Target, the DUF370 domain-containing protein from a Clostridiaceae bacterium: MILHIGEEKVVFISDIITIMDIEKTTTSNNTREFLKRCEEKGMIKTIGSDIPKSFIVTMRNGKQTVYLSPISSATLNKRIMKETDDIRRILPNDRE

Starting binder, a nanobody: QVQLVESGGGLVQAGGSLRLSCAASGRTSSIYLMGWFRQAPGKEREFVAAISKTGTIIYYADSVKGRFTISRDNAKNTVYLQMNSLKPEDTAVYYCAADDRGGVGLYSEDDVAYWGQGTQVTVSS

Computed backbone of the complex, before any changes:
Amino acid sequence: MILHIGEEKVVFISDIITIMDIEKTTTSNNTREFLKRCEEKGMIKTIGSDIPKSFIVTMRNGKQTVYLSPISSATLNKRIMKETDDIRRILPNDRE
Amino acid sequence: QVQLVESGGGLVQAGGSLRLSCAASGRTSSIYLMGWFRQAPGKEREFVAAISKTGTIIYYADSVKGRFTISRDNAKNTVYLQMNSLKPEDTAVYYCAADDRGGVGLYSEDDVAYWGQGTQVTVSS
């Protein structure tokens, strides 16, 4: 399962650790320091050149990547829920 | 204490180009995001572009994307705004801006810790 995060970029949903709203979460010093450290370590990948609205933390093969996306966290979460719900309808055994 | 000094403003014909510079001095090690805002007569000051210390985070307001390019020279503590395909609507006082807290938020006046004095850009028809 994949998630489109802007500018034709996709990530595997299974690799996502968290999706956060930039405006709401960067009021916290801890979040600002986290993003600053990630950029200093070369972990940031920006999606396009629009003002970013969300950041997506992924882990793949022991490598952490933080994507800055112009797509809102609310929209991205809705897309994930649609993908998850579609898989549950296809599977013959739904225990959730 | 950080001082920001803009230069490179002036009068230019529509379709022309200008390059703005913003030199930072003082306690510049605390500066993380630098960028540009602009204020046209009778309007609120609006975000133009921002760049992070490493240059890996760059973003623009919709009105300038594809025409303006922000860049940064950390050895000189200077940020540049290359403005191409200028339009009369780009006429404004351009302000250099910087934050010292980190993150990605230099697109609201509330995020700005330091302002320059501004440089006038006038684009004639």

Every structure and every verdict on binding below is computed; none of it has been measured.

The starting design is the first incumbent, and the first mutation tried on it is T56K. T56 sits in CDR2, where it hydrogen-bonds to the target's E39, an acidic residue on a helix. Here is the predicted call for T56K: binding is down. In the model, K56 makes only slight contact with E39 and the target's T46. Lysine carries the charge that should suit a glutamate, but that attraction probably doesn't make up for the lost hydrogen bond. The incumbent stays.

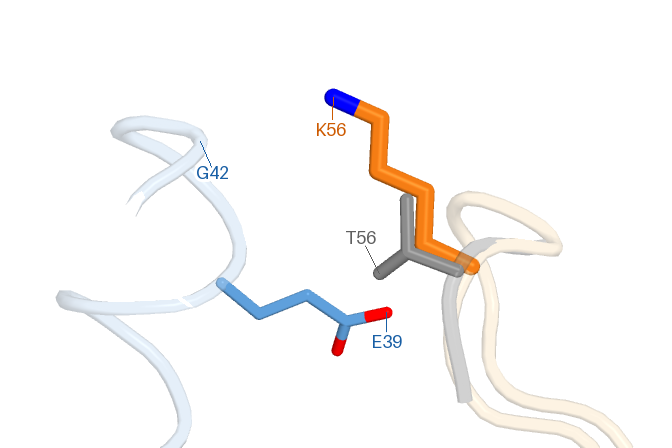
T56K in close-up, with the old side chain in gray, the new one in orange and the target's E39 and G42 in blue. Dashes in these pictures mark polar contacts in a single prediction; the text follows the consensus of the predictions, so the two can differ.

The next mutant is S52Y/G102S. S52, in CDR2, hydrogen-bonds to the target's E39, while G102, in CDR3, lies at the edge of the contact with the target's R32. With S52Y/G102S in place, the target is predicted to be engaged much worse than by the incumbent. The model doesn't settle on a way for this mutant to bind, so there are no new contacts to read. Tyrosine is far bulkier than serine and may not fit beside E39, but the two mutations came together and can't be told apart. The incumbent is unchanged.

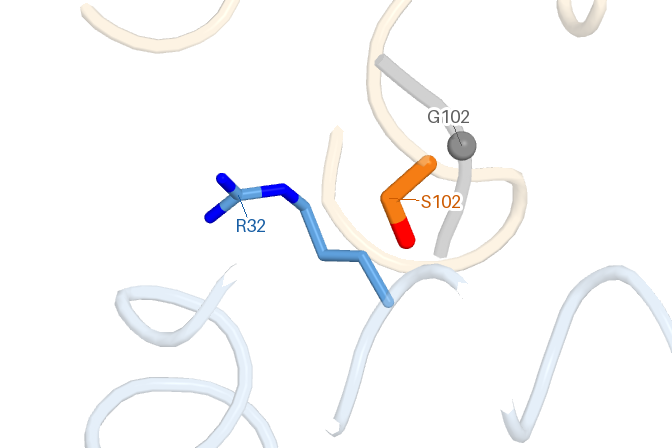
The G102S mutation in close-up, with the target's R32.

G103D changes another CDR3 glycine. G103 has no side chain to offer and only grazes the target's R32 and L35. The G103D variant, set against the incumbent, is predicted to be a much weaker binder of the target. No reliable bound arrangement comes out of the model. An acid near R32 sounds attractive on charge alone, so the likelier problem is that this tight spot has little room for a side chain. The incumbent holds.

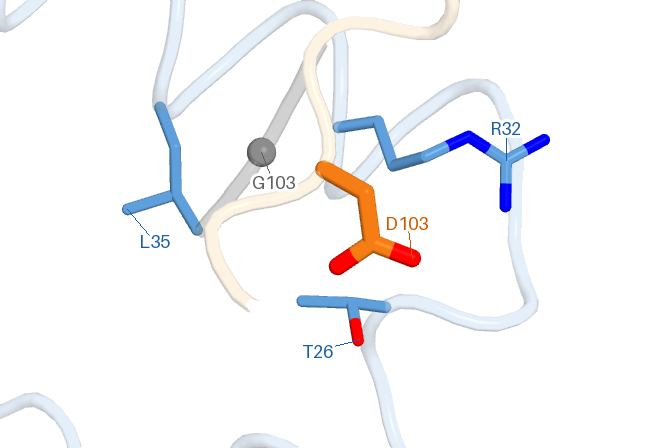
G103D in close-up, with the target's T26, R32 and L35.

Y59R moves to the end of CDR2. Y59 lays its aromatic ring against I51 and P52, two residues in a loop of the target. Here is the predicted call for Y59R: binding is sharply down. The model can't place the mutant with any confidence. Arginine swaps a ring for a flexible, charged chain, which is probably a poor partner for an isoleucine and a proline. The design goes back to Y59.

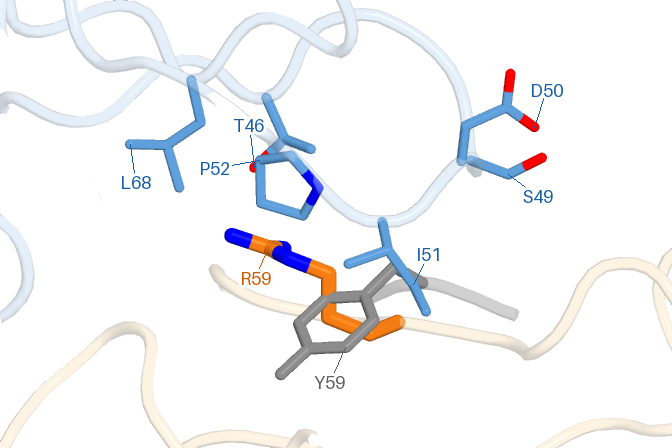
Y59R in close-up, with the target's T46, S49, D50, I51, P52 and L68.

Y59W tests the same position with a different aromatic. The residue being replaced is still the tyrosine resting on the target's I51 and P52. With Y59W in place, the target is predicted to be engaged much worse than by the incumbent. Once more, no trustworthy pose emerges. Tryptophan keeps the aromatic character, so that alone can't be what the site needs; its larger size is a plausible culprit. The incumbent remains as it was.

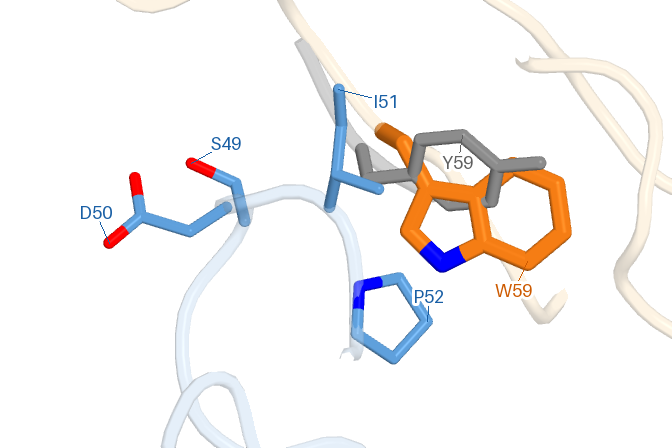
Y59W in close-up, with the target's S49, D50, I51 and P52.

The double mutant Y32S/G103D pairs a CDR1 mutation with one in CDR3. Y32 packs against the target's K36 and hydrogen-bonds to its E39; G103 grazes R32 and L35. The Y32S/G103D variant, set against the incumbent, is predicted to be a weaker binder of the target. This time the model does offer a pose. S32 has no lasting contact with the target, and D103 rests against E39, acid beside acid. Losing the tyrosine's contacts and adding that repulsion both plausibly hurt, though the pair doesn't show how much each matters. Neither mutation is kept.

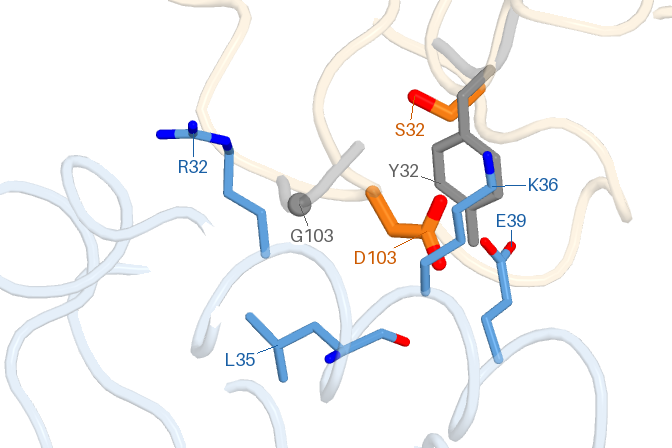
Y32S and G103D in close-up, with the target's R32, L35, K36 and E39.

I57L/R101T also spans two loops. I57, in CDR2, is a greasy anchor that touches the target's E39, I44, T46 and L68. R101, in CDR3, lies along the target's R32 despite their matching charges. Here is the predicted call for I57L/R101T: binding is sharply down. With no dependable pose, the contacts can't say why. Leucine is as greasy as isoleucine but shaped differently, and threonine is much shorter than arginine; either change could matter, and nothing here separates them. The incumbent stands.

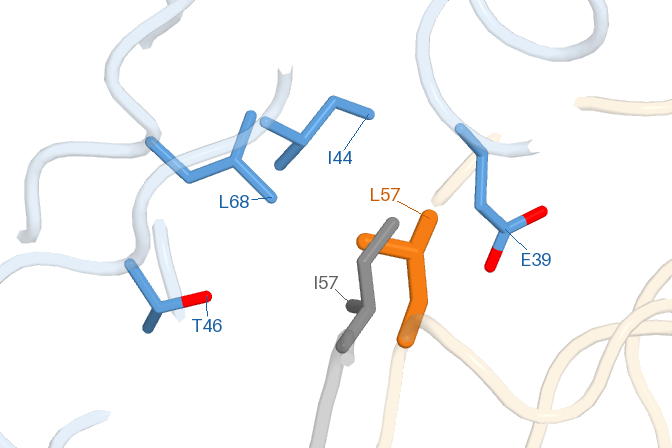
The I57L mutation in close-up, with the target's E39, I44, T46 and L68.

S52K/R101D returns to two positions already seen, with new residues at both. In the incumbent, S52 hydrogen-bonds to the target's E39 and R101 lies against its R32. With S52K/R101D in place, the target is predicted to be engaged much worse than by the incumbent. On paper each new charge is opposite to its target neighbor, yet the model finds no convincing bound state. Attractive charges evidently aren't enough here, and the long lysine may simply crowd the space serine fills. The two effects stay entangled, and the incumbent carries on.

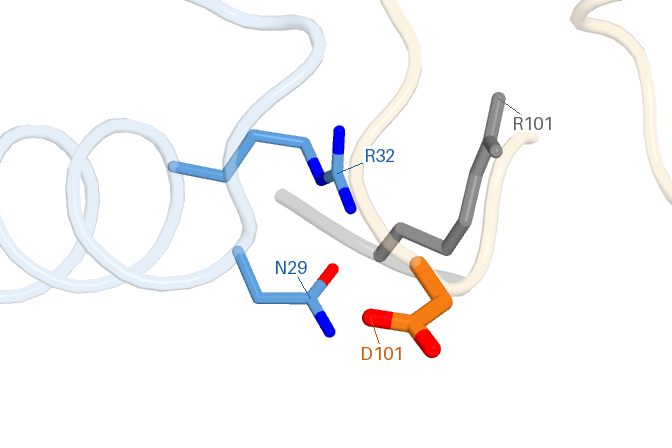
The R101D mutation, laid onto the earlier design's pose, with the target's N29 and R32.

T54E/G55N alters two neighbors at the tip of CDR2. T54 hydrogen-bonds to the target's E39 and packs against it, while G55 brushes the same residue. The T54E/G55N variant, set against the incumbent, is predicted to be an equivalent binder of the target. E54 still packs on E39, N55 still brushes it, and the backbone of T56 picks up a hydrogen bond to E39. That gain may offset the cost of putting one acid next to another. A tie changes nothing, so neither mutation is carried forward.

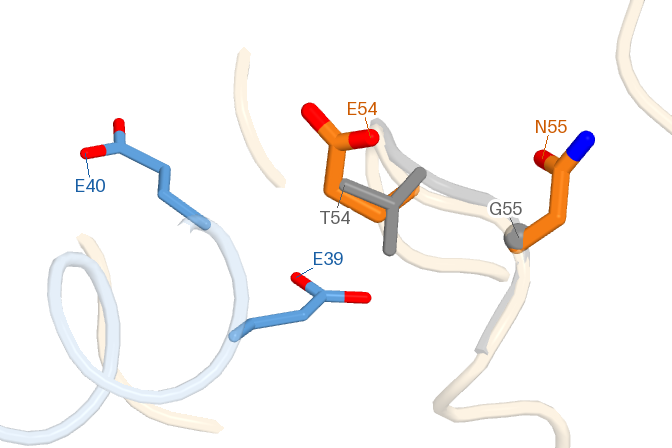
T54E and G55N in close-up, with the target's E39 and E40.

Y59L puts a third replacement at the tyrosine that covers the target's I51 and P52. Here is the predicted call for Y59L: binding is sharply down. The model again fails to commit to a pose. Leucine is greasy enough for this patch but smaller than tyrosine and lacks its ring. Taken with the arginine and tryptophan mutants, the likely reading is that this spot wants tyrosine's own mix of size and aromatic character. Y59 stays.

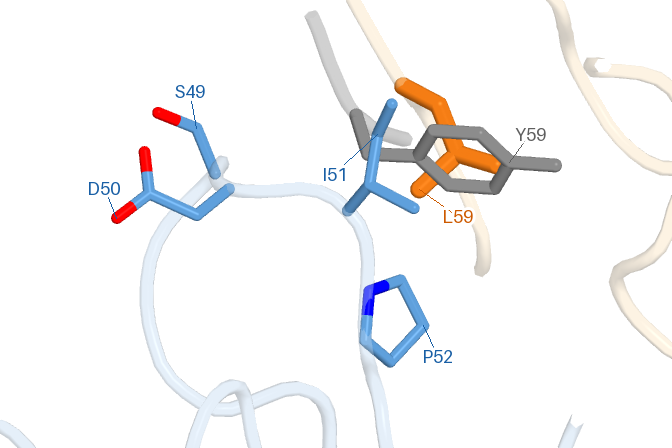
Y59L in close-up, with the target's S49, D50, I51 and P52.

S52I changes S52 by itself, so the outcome belongs to this position alone. The serine's contribution is its hydrogen bond to the target's E39. With S52I in place, the target is predicted to be engaged much worse than by the incumbent. No firm pose is available. Isoleucine can't make a side-chain hydrogen bond and sets a bulky, greasy group near a charged residue, which is probably a bad match twice over. The incumbent keeps its serine.

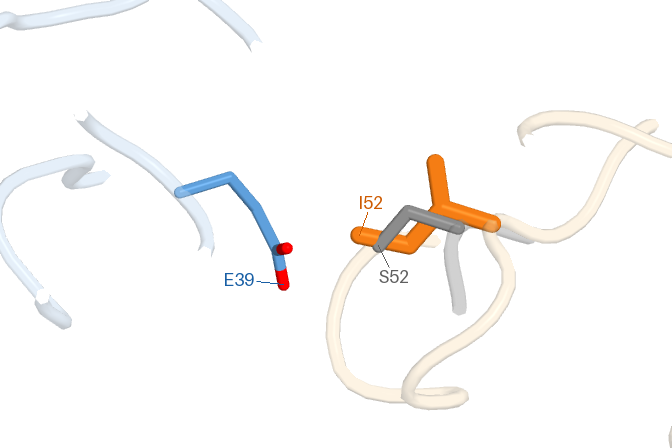
S52I in close-up, with the target's E39.

G103R/Y107K brings two positive charges into CDR3. G103 just grazes the target's R32 and L35, while Y107 packs on its E23 and I51. The G103R/Y107K variant, set against the incumbent, is predicted to be a much weaker binder of the target. The model produces no solid pose. R103 would add both bulk and a positive charge near R32, and K107 gives up an aromatic ring; either could be to blame, and the pair can't say which. Both are dropped.

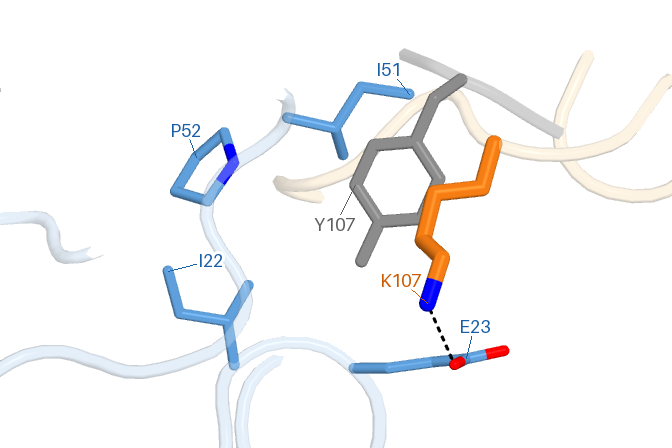
The Y107K mutation in close-up, with the target's I22, E23, I51 and P52.

T54K takes the CDR2 tip in the opposite charge direction from T54E. T54 hydrogen-bonds to the target's E39 and packs on it. Here is the predicted call for T54K: binding is up. K54 still packs on E39, and the backbone of T56 now hydrogen-bonds to both E39 and T46. K65, in the framework, also gains contact with the target's S49, while I57 loses T46 and V104 loses L68. A positive side chain next to an acidic one is the simplest likely reason. T54K is kept, and the design carrying it becomes the incumbent.

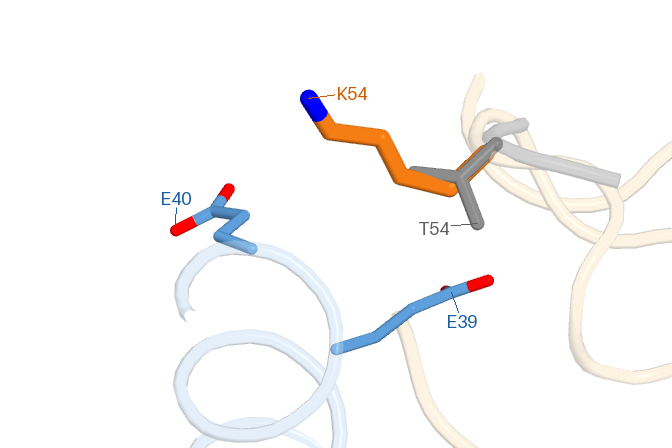
T54K in close-up, with the target's E39 and E40.

T56S/G105L is built on that new incumbent. T56 hydrogen-bonds to the target's E39 through its side chain, and to E39 and T46 through its backbone. G105, in CDR3, barely reaches the target's R32. With T56S/G105L in place, the target is predicted to be engaged better than by the incumbent. S56 keeps all of those hydrogen bonds and packs on E39 and I44, while L105 settles against I22 and E23. I57 loses its contacts with E39 and I44, and V104 its contact with P52. Leucine's new greasy contact with I22 is a plausible source of the gain, but the mutations weren't tried apart. Both are carried forward.

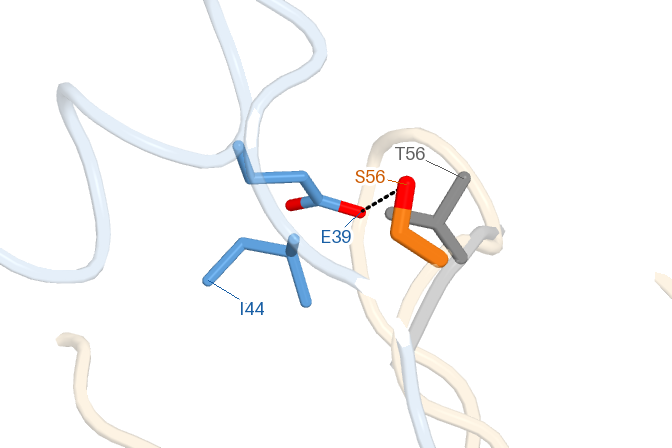
The T56S mutation in close-up, with the target's E39 and I44.

D110S changes a CDR3 residue that has no lasting contact with the target. The D110S variant, set against the incumbent, is predicted to be an equivalent binder of the target. S110 doesn't make steady contact either. Removing a negative charge here appears to matter little, which fits a residue that sits away from the interface. The incumbent keeps D110.

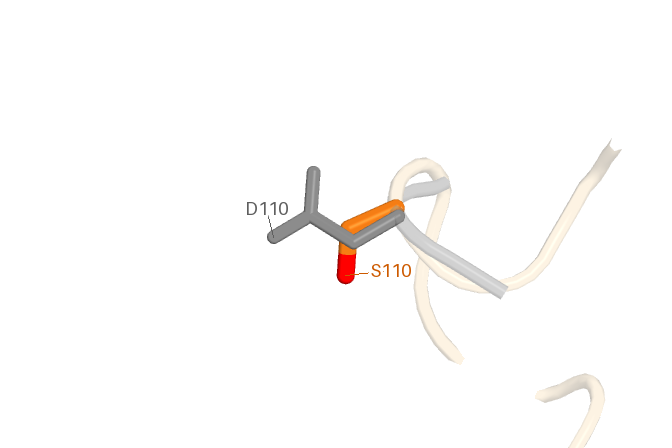
D110S in close-up, where no target residue is near enough to be drawn.

Y107N/S108R alters two adjacent residues in CDR3. In the incumbent, Y107 hydrogen-bonds to the target's E23 and packs on I51, while S108 has no steady contact. Here is the predicted call for Y107N/S108R: binding is up. N107 still packs on I51 but no longer bonds to E23. R108 takes over that acid with a salt bridge, and I57 and V104 regain contact with the target's I44 and P52. Pairing opposite charges at E23 is a likely contributor, although the two mutations can't be scored separately. Both stay, giving a new incumbent.

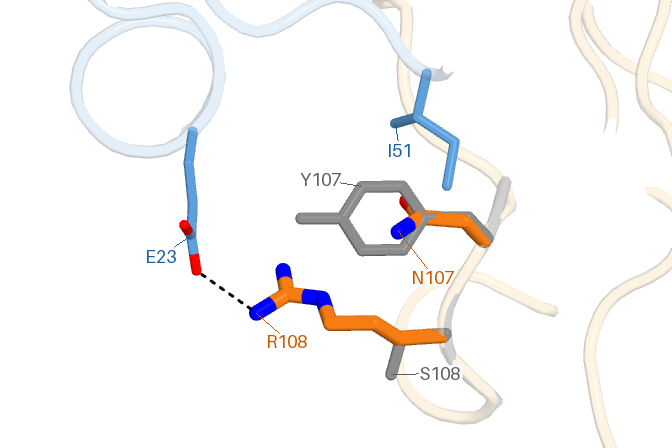
Y107N and S108R in close-up, with the target's E23 and I51.

S52R places a long, positive side chain where S52 hydrogen-bonds to the target's E39. With S52R in place, the target is predicted to be engaged much worse than by the incumbent. Unlike the other S52 mutants, this one has a readable pose: R52 packs on E39 and forms a salt bridge with it. Meanwhile Y32 loses its contacts with E39, and K54 loses its backbone hydrogen bond there. The arginine probably displaces neighbors that were already using E39, though the contacts alone don't fully explain so large a drop. S52 is retained.

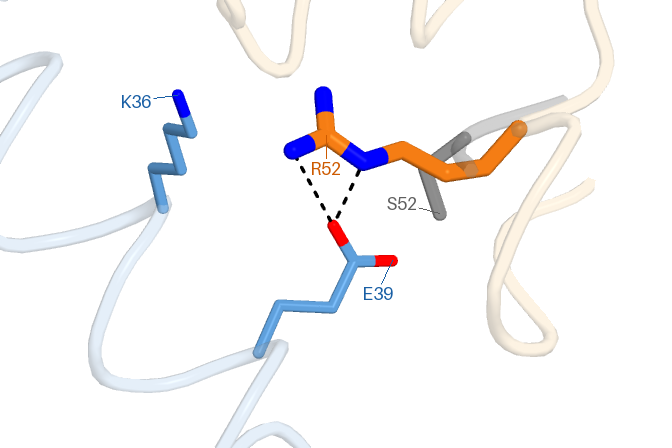
S52R in close-up, with the target's K36 and E39.

The best design overall is therefore the one that came out of Y107N/S108R. It carries T54K, T56S, G105L, Y107N and S108R, and is predicted to bind far better than the starting nanobody: QVQLVESGGGLVQAGGSLRLSCAASGRTSSIYLMGWFRQAPGKEREFVAAISKKGSIIYYADSVKGRFTISRDNAKNTVYLQMNSLKPEDTAVYYCAADDRGGVLLNREDDVAYWGQGTQVTVSS

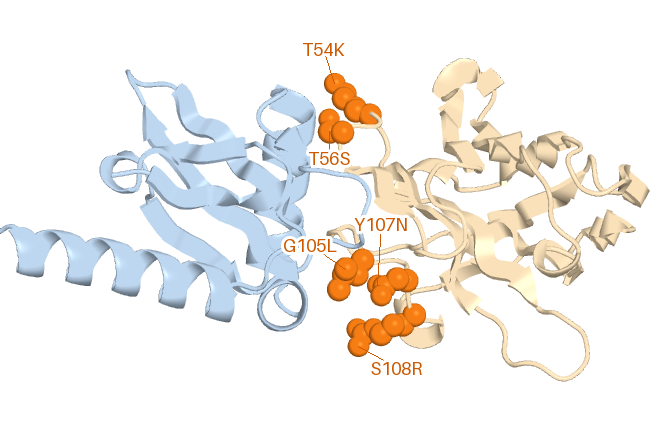
The whole final complex, with the target in pale blue, the binder in pale orange, and the side chains that differ from the start shown as orange spheres.

What does this target want from a binder? The predictions favor a CDR2 gathered closely around E39. Position 52 should stay a small, polar serine: tyrosine, lysine, isoleucine and arginine all come with large predicted losses, two of them as single mutations. Position 54 favors lysine over threonine, while glutamate, tried alongside G55N, only breaks even. Position 56 suits a small hydroxyl side chain, either threonine or serine, and lysine is worse. Position 59 should remain tyrosine over I51 and P52, since arginine, tryptophan and leucine all fail badly.

In CDR3, the predictions favor leucine at 105 against I22 and E23, and arginine at 108 to pair with E23, with asparagine at 107 beside it. Those lessons are softer, because each came as part of a pair. Glycine at 103 is best left alone, as every mutant that changes it does worse. Y32, I57 and R101 also look worth keeping, but they were changed only in company, so their own share is unknown.

The broad thing to avoid is adding bulk or charge just because a target residue nearby has the opposite charge. Lysine at 54 and, probably, arginine at 108 work in the predictions where the neighboring contacts largely survive. Arginine at 52 makes its salt bridge and still loses heavily.